# Fitting a nanobody to a phage XkdN-like protein

The target is a phage XkdN-like protein, or possibly one domain of it. The site is a mostly helical surface where aromatic and aliphatic side chains lie among polar and charged ones.

Target sequence: MQEAFYKENAKAFRERECSIAPRFQRDGKEMLWKIRAISQAENAEIWKKSGEDPKRYESMVLAASVVFPDLKGADLQDSYGVMGAENLLEKMLTAGEFASLQEAVEAVNQ

Starting nanobody (VHH): QVQLVESGGGLVQAGGSLRLSCAASGSLSGILRRGWYRQAPGKQRELVAAILLFSLIYYADSVKGRFTLSRDNAKNTVYLQMNSLKPEDTAVYYCNVFQGEDYWGQGTQVTVSS

This is the structural model for those sequences.
């Protein structure tokens, strides 16, 4: 009964592979993105680190939800001339692709 | 495509209250921010209050404690309860949804007289 709520008996947080931005390809095949759910503790920390700025928070929470590609990768950030995973997302994605990422993040946390 | 319809603006004396409503329709999945901006004459449009991802609620410092944002999900409507209004709150208030890009209502005038 109560043991069902123990960490070792609970299913892990969800991860999903999603089509976010089809123009990123390898050998003519789209590279899927891997998105994860985040804990409420993690969400609260991201809000605080954003300086409680909604626009910074929005990009930071999306960036934190991405498992692949590795948005923290220095080479990837350098190729777009930015520092920071949240700034990378804003530079690398079209508005439509950004919206697709938003939808995927919402869905995985449901 | 999101469509937003505001109501509830008007003229009120300082210290008074108003309640703004914004009904949303259209494609409503994937919304990261939903709330209210305002723009006073000669000033930049500023975020007043918003519901963010995971029901986190933001208020601008200038309105904390006076304004309350709430929602009715069954009606796809958000409300801004504005109490203890000041002349400095005079502005056009715009309903906003961020869904990859910003969508805006037509704006509703709020005027607070001395």
């Amino acid at each position: 009964m109560q043991e069902a709520f123990y960490k070792e008996n609970a299913k892990a947080f969800r991860e999903r592979e999603c089509s976010i931005a089809p123009r990123f390809q390898r050998d003519g095949k789209e590279m899927l993105w891997k998105i994860r759910a985040i804990s409420q503790a993690e969400n609260a920390e991201i809000w605080k680190k954003s300086g409680e700025d909604p626009k910074r928070y929005e990009s930071m929470v999306l960036a934190a939800s991405v498992v692949f590609p590795d948005l923290k990768g220095a080479d990837l950030q350098d190729s777009y001339g930015v520092m920071g995973a949240e700034n990378l997302l804003e530079k690398m994605l079209t508005a439509g692709e950004f919206a697709s990422l938003q939808e995927a993040v919402e869905a995985v946390n449901q | 495509q999101v469509q937003l319809v505001e109501s509830g603006g008007g003229l009120v004396q300082a210290g008074g209250s108003l309640r703004l409503s914004c009904a949303a329709s259209g494609s409503l999945s994937g919304i990261l921010r939903r709330g209210w901006y305002r723009q006073a004459p000669g000033k930049q449009r500023e975020l007043v209050a918003a519901i963010l991802l995971f029901s986190l609620i933001y208020y601008a410092d200038s309105v904390k404690g006076r304004f309350t944002l709430s929602r009715d999900n069954a009606k796809n409507t958000v409300y801004l309860q504005m109490n203890s209004l000041k002349p400095e709150d005079t502005a056009v208030y715009y309903c906003n949804v961020f869904q990859g890009e910003d969508y805006w209502g037509q704006g509703t005038q709020v005027t607070v007289s001395s």

Every structure and outcome here is a prediction model's presumably reasonable guess, and none is measured. Numbering runs sequentially along each chain, without an antibody scheme. All changes are in the binder, and each round starts from the incumbent, the best design so far.

## The CDR1 and CDR2 loops

Q: What do F54Q in CDR2 and G100T in CDR3 do together?

A: Predicted binding is about unchanged, and the starting design stays. The binder's Phe54 rests against target Ile38, Asn43 and Asn109. In a shifted pose, Gln54 instead hydrogen-bonds to target Glu106, while Thr100 meets target Ala99. The new contacts may offset the lost aromatic packing.

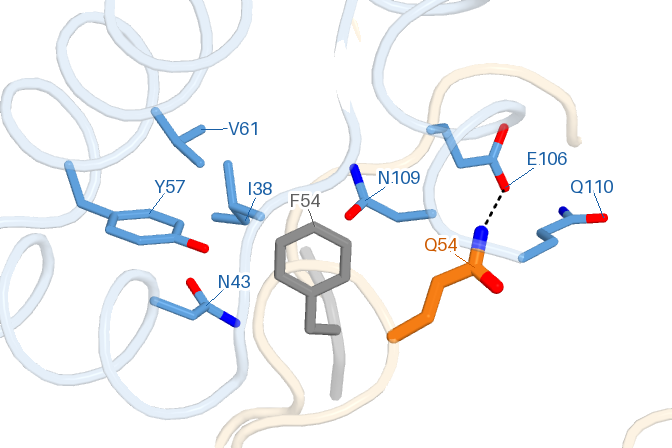
F54Q, with the old side chain gray, the new one orange and target residues, including Ile38, Glu106 and Asn109, blue. The close-ups each come from a single predicted structure, whose polar contacts are dashed; only those that persist from model to model count as bonds in the text.

Q: How does G30T in CDR1 fare?

A: It ranks about the same and is not kept. Like the glycine before it, the binder's Thr30 only grazes target Glu103 and Glu106, so the added side chain apparently finds little to do.

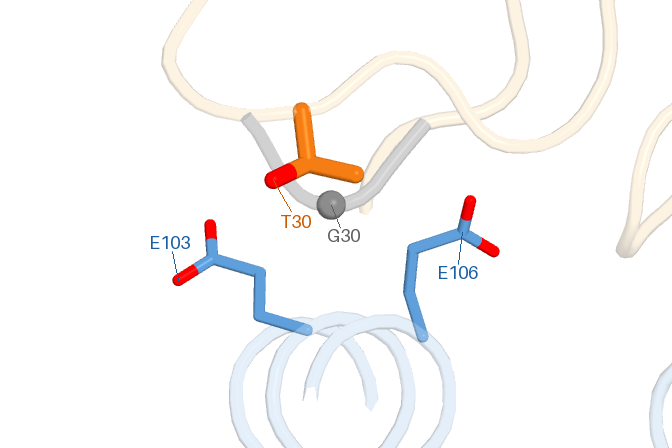
G30T beside target Glu103 and Glu106.

Q: What happens with R33N in CDR1 and L52I in CDR2?

A: Predicted affinity is lower, and both are dropped. The binder's Arg33 forms a salt bridge with target Glu58, and its Leu52 lies against target Trp47, Pro54 and Tyr57. The variant has no reliable placement, so its contacts cannot tell us which change matters.

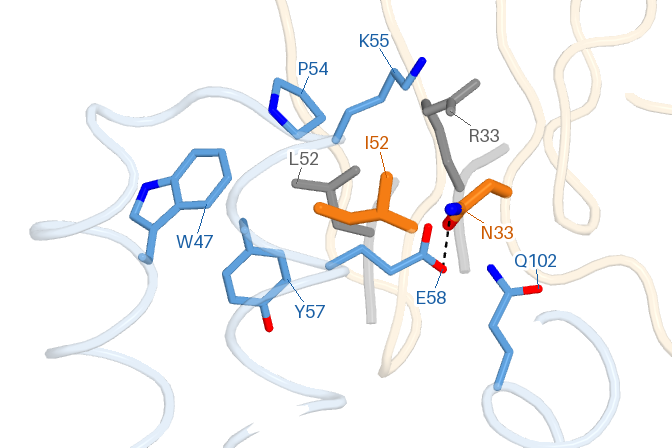
R33N and L52I with target Trp47, Pro54, Tyr57 and Glu58.

Q: What about F54A alone?

A: The ranking hardly moves, so the binder keeps Phe54. Alanine merely brushes target Asn109, but the pose shifts and the backbone of binder Leu52 gains a hydrogen bond to target Asn43. The ring seems dispensable at this stage.

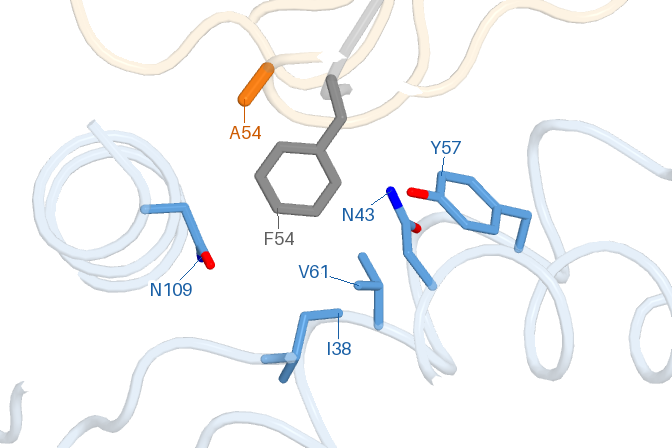
F54A with target Ile38, Asn43 and Asn109.

## CDR3 and the middle of CDR2

Q: What follows from S55D in CDR2 and Q99K in CDR3?

A: Predicted binding is improved, and both enter the incumbent. The binder's Gln99 scarcely reaches the target, whereas the longer, positive Lys99 forms a salt bridge with target Glu103. Binder position 55 makes no lasting contact either way. The bridge is the likelier explanation, though neither change is tested alone.

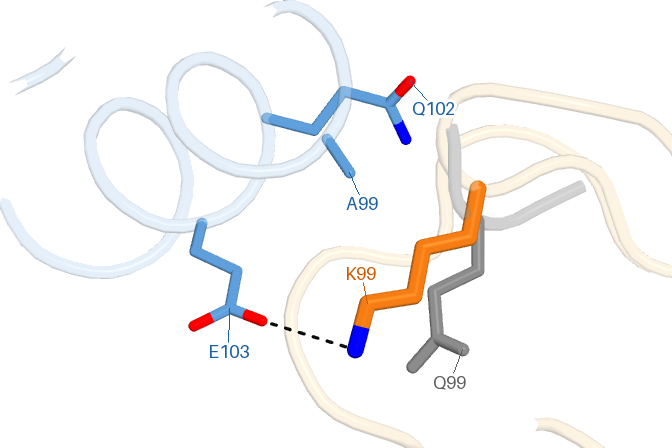
Q99K with target Ala99, Gln102 and Glu103.

Q: Where do L56Y and K99M take us?

A: The design ranks far worse and is discarded. The binder's Leu56 sits against target Trp47 and Tyr57, while the bulkier Tyr56 only skims the surface in a shifted pose. Neutral Met99 loses the bridge to target Glu103, and CDR1 loses hydrogen bonds too. Either change could be responsible.

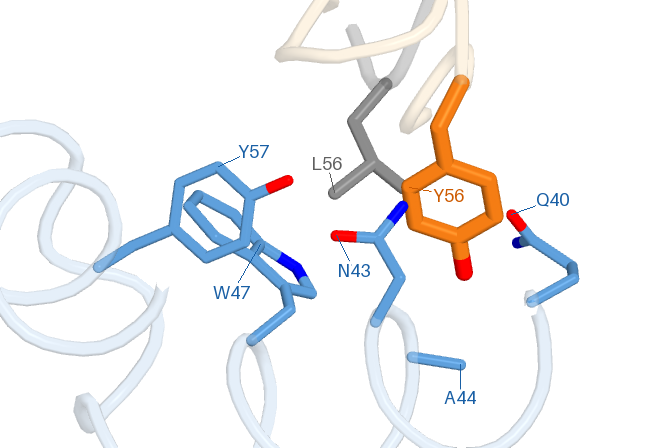
L56Y with target Gln40, Asn43, Ala44, Trp47 and Tyr57.

Q: What is the effect of E101G in CDR3?

A: It is predicted to destabilize the complex, so the binder retains Glu101. Neither residue holds a contact with the target, but binder Lys99 loses its packing against target Glu103. Glycine's flexibility may loosen the loop.

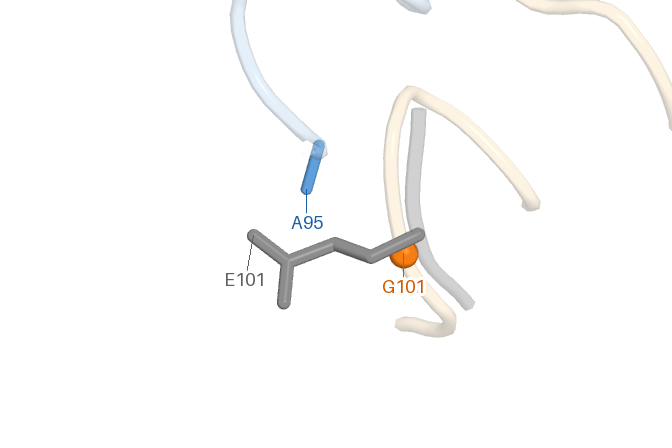
E101G with target Ala95.

Q: How do L53F and L56Y combine in CDR2?

A: Predicted binding is reduced, and both leucines stay. The binder's Phe53 keeps target Tyr57 and Val61 and also reaches target Leu62 and Gln102. Its Tyr56, however, loses target Tyr57, and CDR1 again gives up hydrogen bonds. The larger rings may disturb how the neighbouring loop sits.

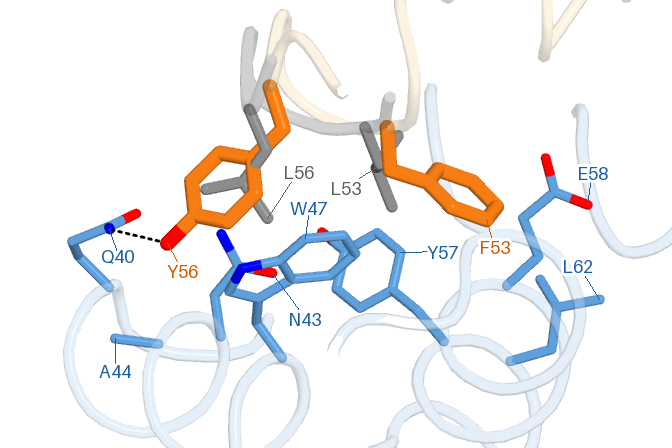
L53F and L56Y with target Trp47, Tyr57 and Leu62.

## Around target Trp47 and Pro54

Q: What does R33L do in CDR1?

A: Predicted affinity is far higher, making this the incumbent. Binder position 33 trades its salt bridge with target Glu58 for packing against target Pro54 and Tyr57. Those rings plausibly suit leucine, which avoids the cost of stripping water from a charge. Meanwhile, binder Leu56 moves from target Trp47 to Ala44, and binder Phe98 meets target Lys55.

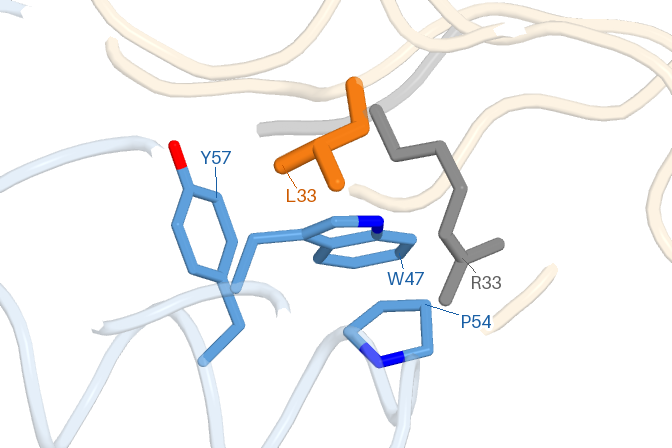
R33L with target Trp47, Pro54 and Tyr57, the old binder laid onto the new pose.

Q: And R34M, next door?

A: Predicted binding is essentially unchanged, and the binder keeps Arg34. Nearby contacts rearrange, but neither arginine nor methionine steadily engages the target, which may explain the indifference.

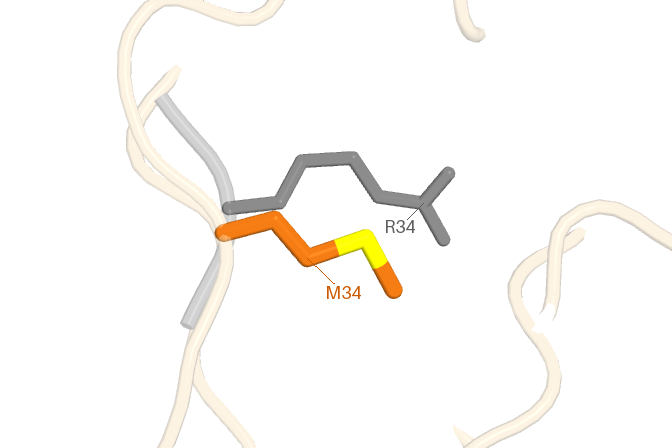
R34M, with no target residue near enough to draw.

Q: What comes of Y58Q in CDR2?

A: It ranks about level with the incumbent, which stands. The binder's Tyr58 touches target Trp47 and Glu52, while Gln58 keeps only the tryptophan. Covering that ring may be enough here.

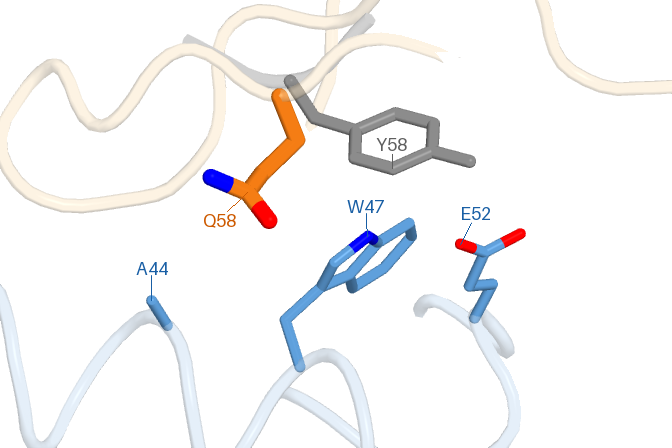
Y58Q with target Ala44, Trp47 and Glu52.

Q: How does I31V in CDR1 compare?

A: Predicted affinity is much the same, so the change is left behind. Both side chains only brush target Glu106, consistent with a peripheral position where one carbon matters little.

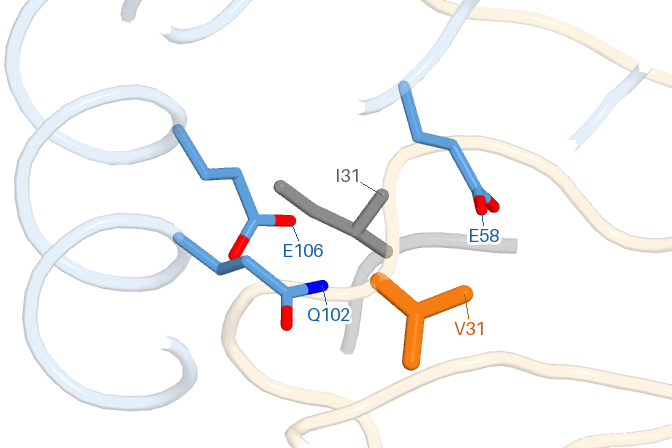
I31V with target Glu58, Gln102 and Glu106.

## Around target Tyr57

Q: Suppose L33K in CDR1 comes with L53A in CDR2?

A: The design ranks about the same, and neither is carried forward. The binder's Lys33 still touches target Pro54, perhaps through its aliphatic stem. Its Ala53 preserves the backbone hydrogen bonds that Leu53 now makes to target Asn43 and Tyr57. The pose shifts, and new packing by binder Leu32 may mask losses.

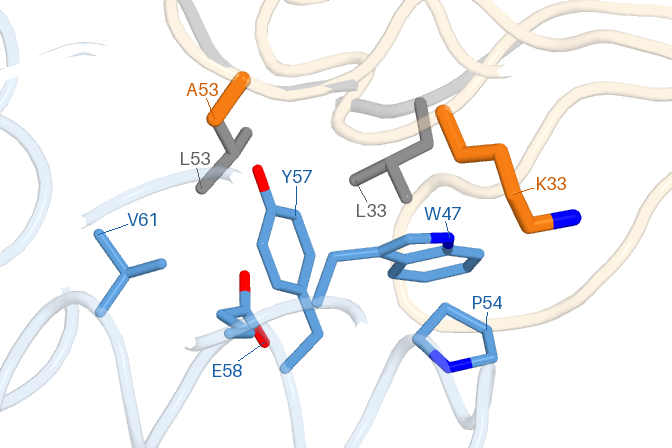
L33K and L53A with target Pro54, Tyr57 and Val61.

Q: What do L53Y and L56I do to CDR2's fit?

A: Predicted binding is greatly reduced, and the incumbent stands. The binder's Tyr53 gains packing but loses the backbone hydrogen bond to target Asn43. Its Ile56, branched nearer the backbone than leucine, loses target Ala44. Shape may matter more than added surface, though the two effects cannot be separated.

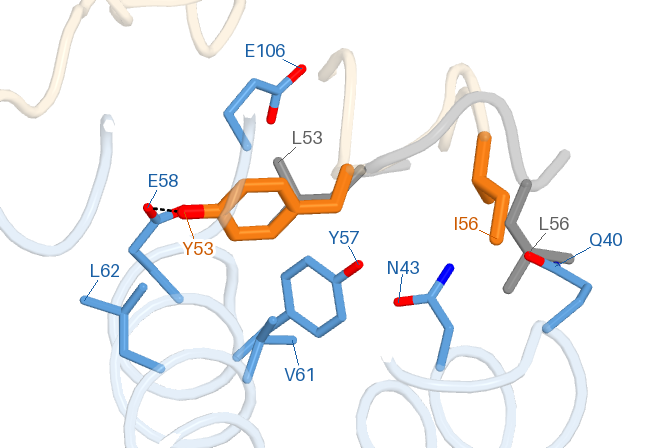
L53Y and L56I with target Gln40, Asn43, Tyr57 and Val61.

Q: What about D55S with L56Q in the same loop?

A: The pair is predicted to destabilize the complex strongly and is dropped. Binder position 55 still has no stable contact. Binder Gln56 hydrogen-bonds to target Asn43 and Tyr57, while the backbone of binder Leu53 loses those very partners. The new amide may be competing with its own loop.

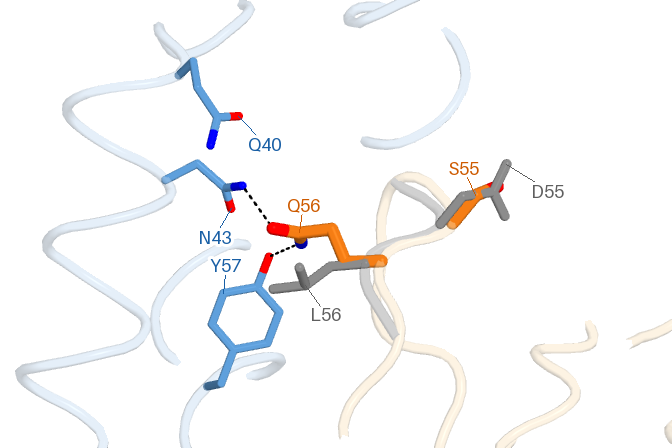
D55S and L56Q with target Gln40, Asn43 and Tyr57, the old binder laid onto the new pose.

Q: How do L32V in CDR1 and F98Y in CDR3 fare?

A: They rank better and join the incumbent. The binder's Leu32 has no persistent contact by now, but the shorter Val32 settles against target Tyr57 and Glu58. Its Tyr98 keeps target Lys55 and adds target Pro54. Either or both may tighten the fit.

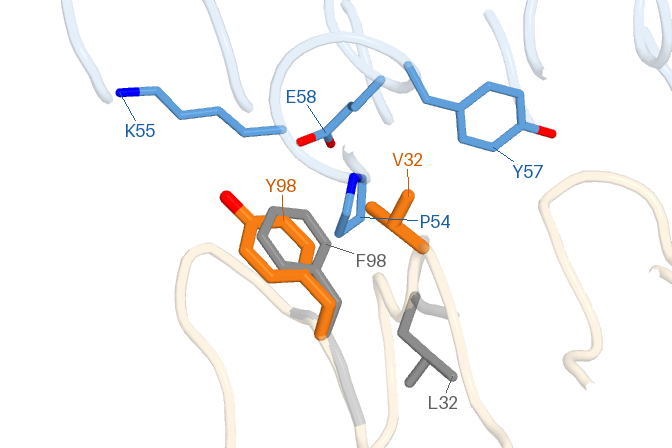
L32V and F98Y with target Pro54, Lys55, Tyr57 and Glu58.

Q: What results from L52F and Y58S in CDR2?

A: Predicted affinity is lower, so neither is kept. The binder's Phe52 meets target Trp47 and Tyr57, as leucine does. Its small Ser58 loses tyrosine's packing against target Trp47 and Glu52, along with a hydrogen bond to that glutamate. This loss is the likelier cause, although it is not isolated.

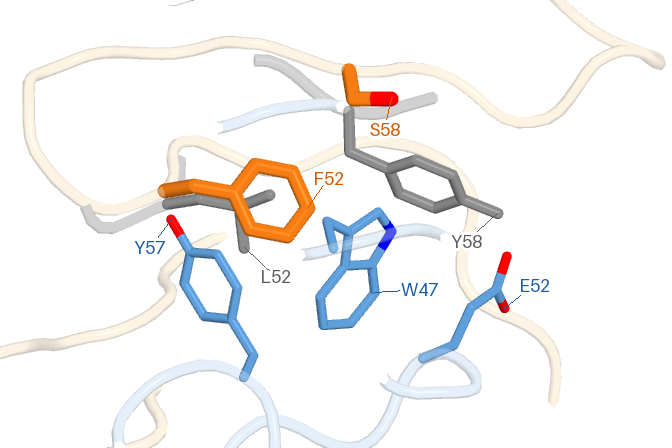
L52F and Y58S with target Trp47, Glu52 and Tyr57.

## The whole interface

The best design carries L32V, R33L, S55D, F98Y and Q99K. It ranks far better than the start, and its interface is predicted with confidence.

Final sequence: QVQLVESGGGLVQAGGSLRLSCAASGSLSGIVLRGWYRQAPGKQRELVAAILLFDLIYYADSVKGRFTLSRDNAKNTVYLQMNSLKPEDTAVYYCNVYKGEDYWGQGTQVTVSS

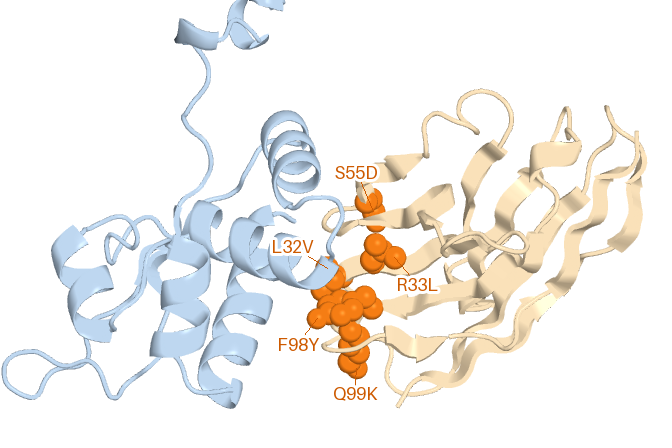
The final complex, with the target pale blue, the binder pale orange and side chains that differ from the start as orange spheres.

The predictions favor a binder that covers target Trp47, Pro54 and Tyr57 with moderately sized nonpolar side chains. Binder Leu33 has the clearest support, although lysine is tolerated there alongside L53A. The binder's Val32, Leu52, Tyr98 and framework Leu47 complete that cover, and its position 58 appears to need enough reach to meet target Trp47, as tyrosine and glutamine have.

In CDR2, the predictions favor preserving the backbone hydrogen bonds from binder position 53 to target Asn43 and Tyr57, and keeping binder Leu56 against target Gln40, Asn43 and Ala44. Binder position 54 is permissive in the starting design. In CDR3, lysine at 99 is favored, though its bridge to target Glu103 is not among the final contacts.

The binder changes to avoid, on these predictions, are glycine at 101, aromatic rings at 53, replacements for Leu56, and the pairs R33N with L52I and L52F with Y58S. Only the glycine is tested alone, so the other warnings rest on combined changes.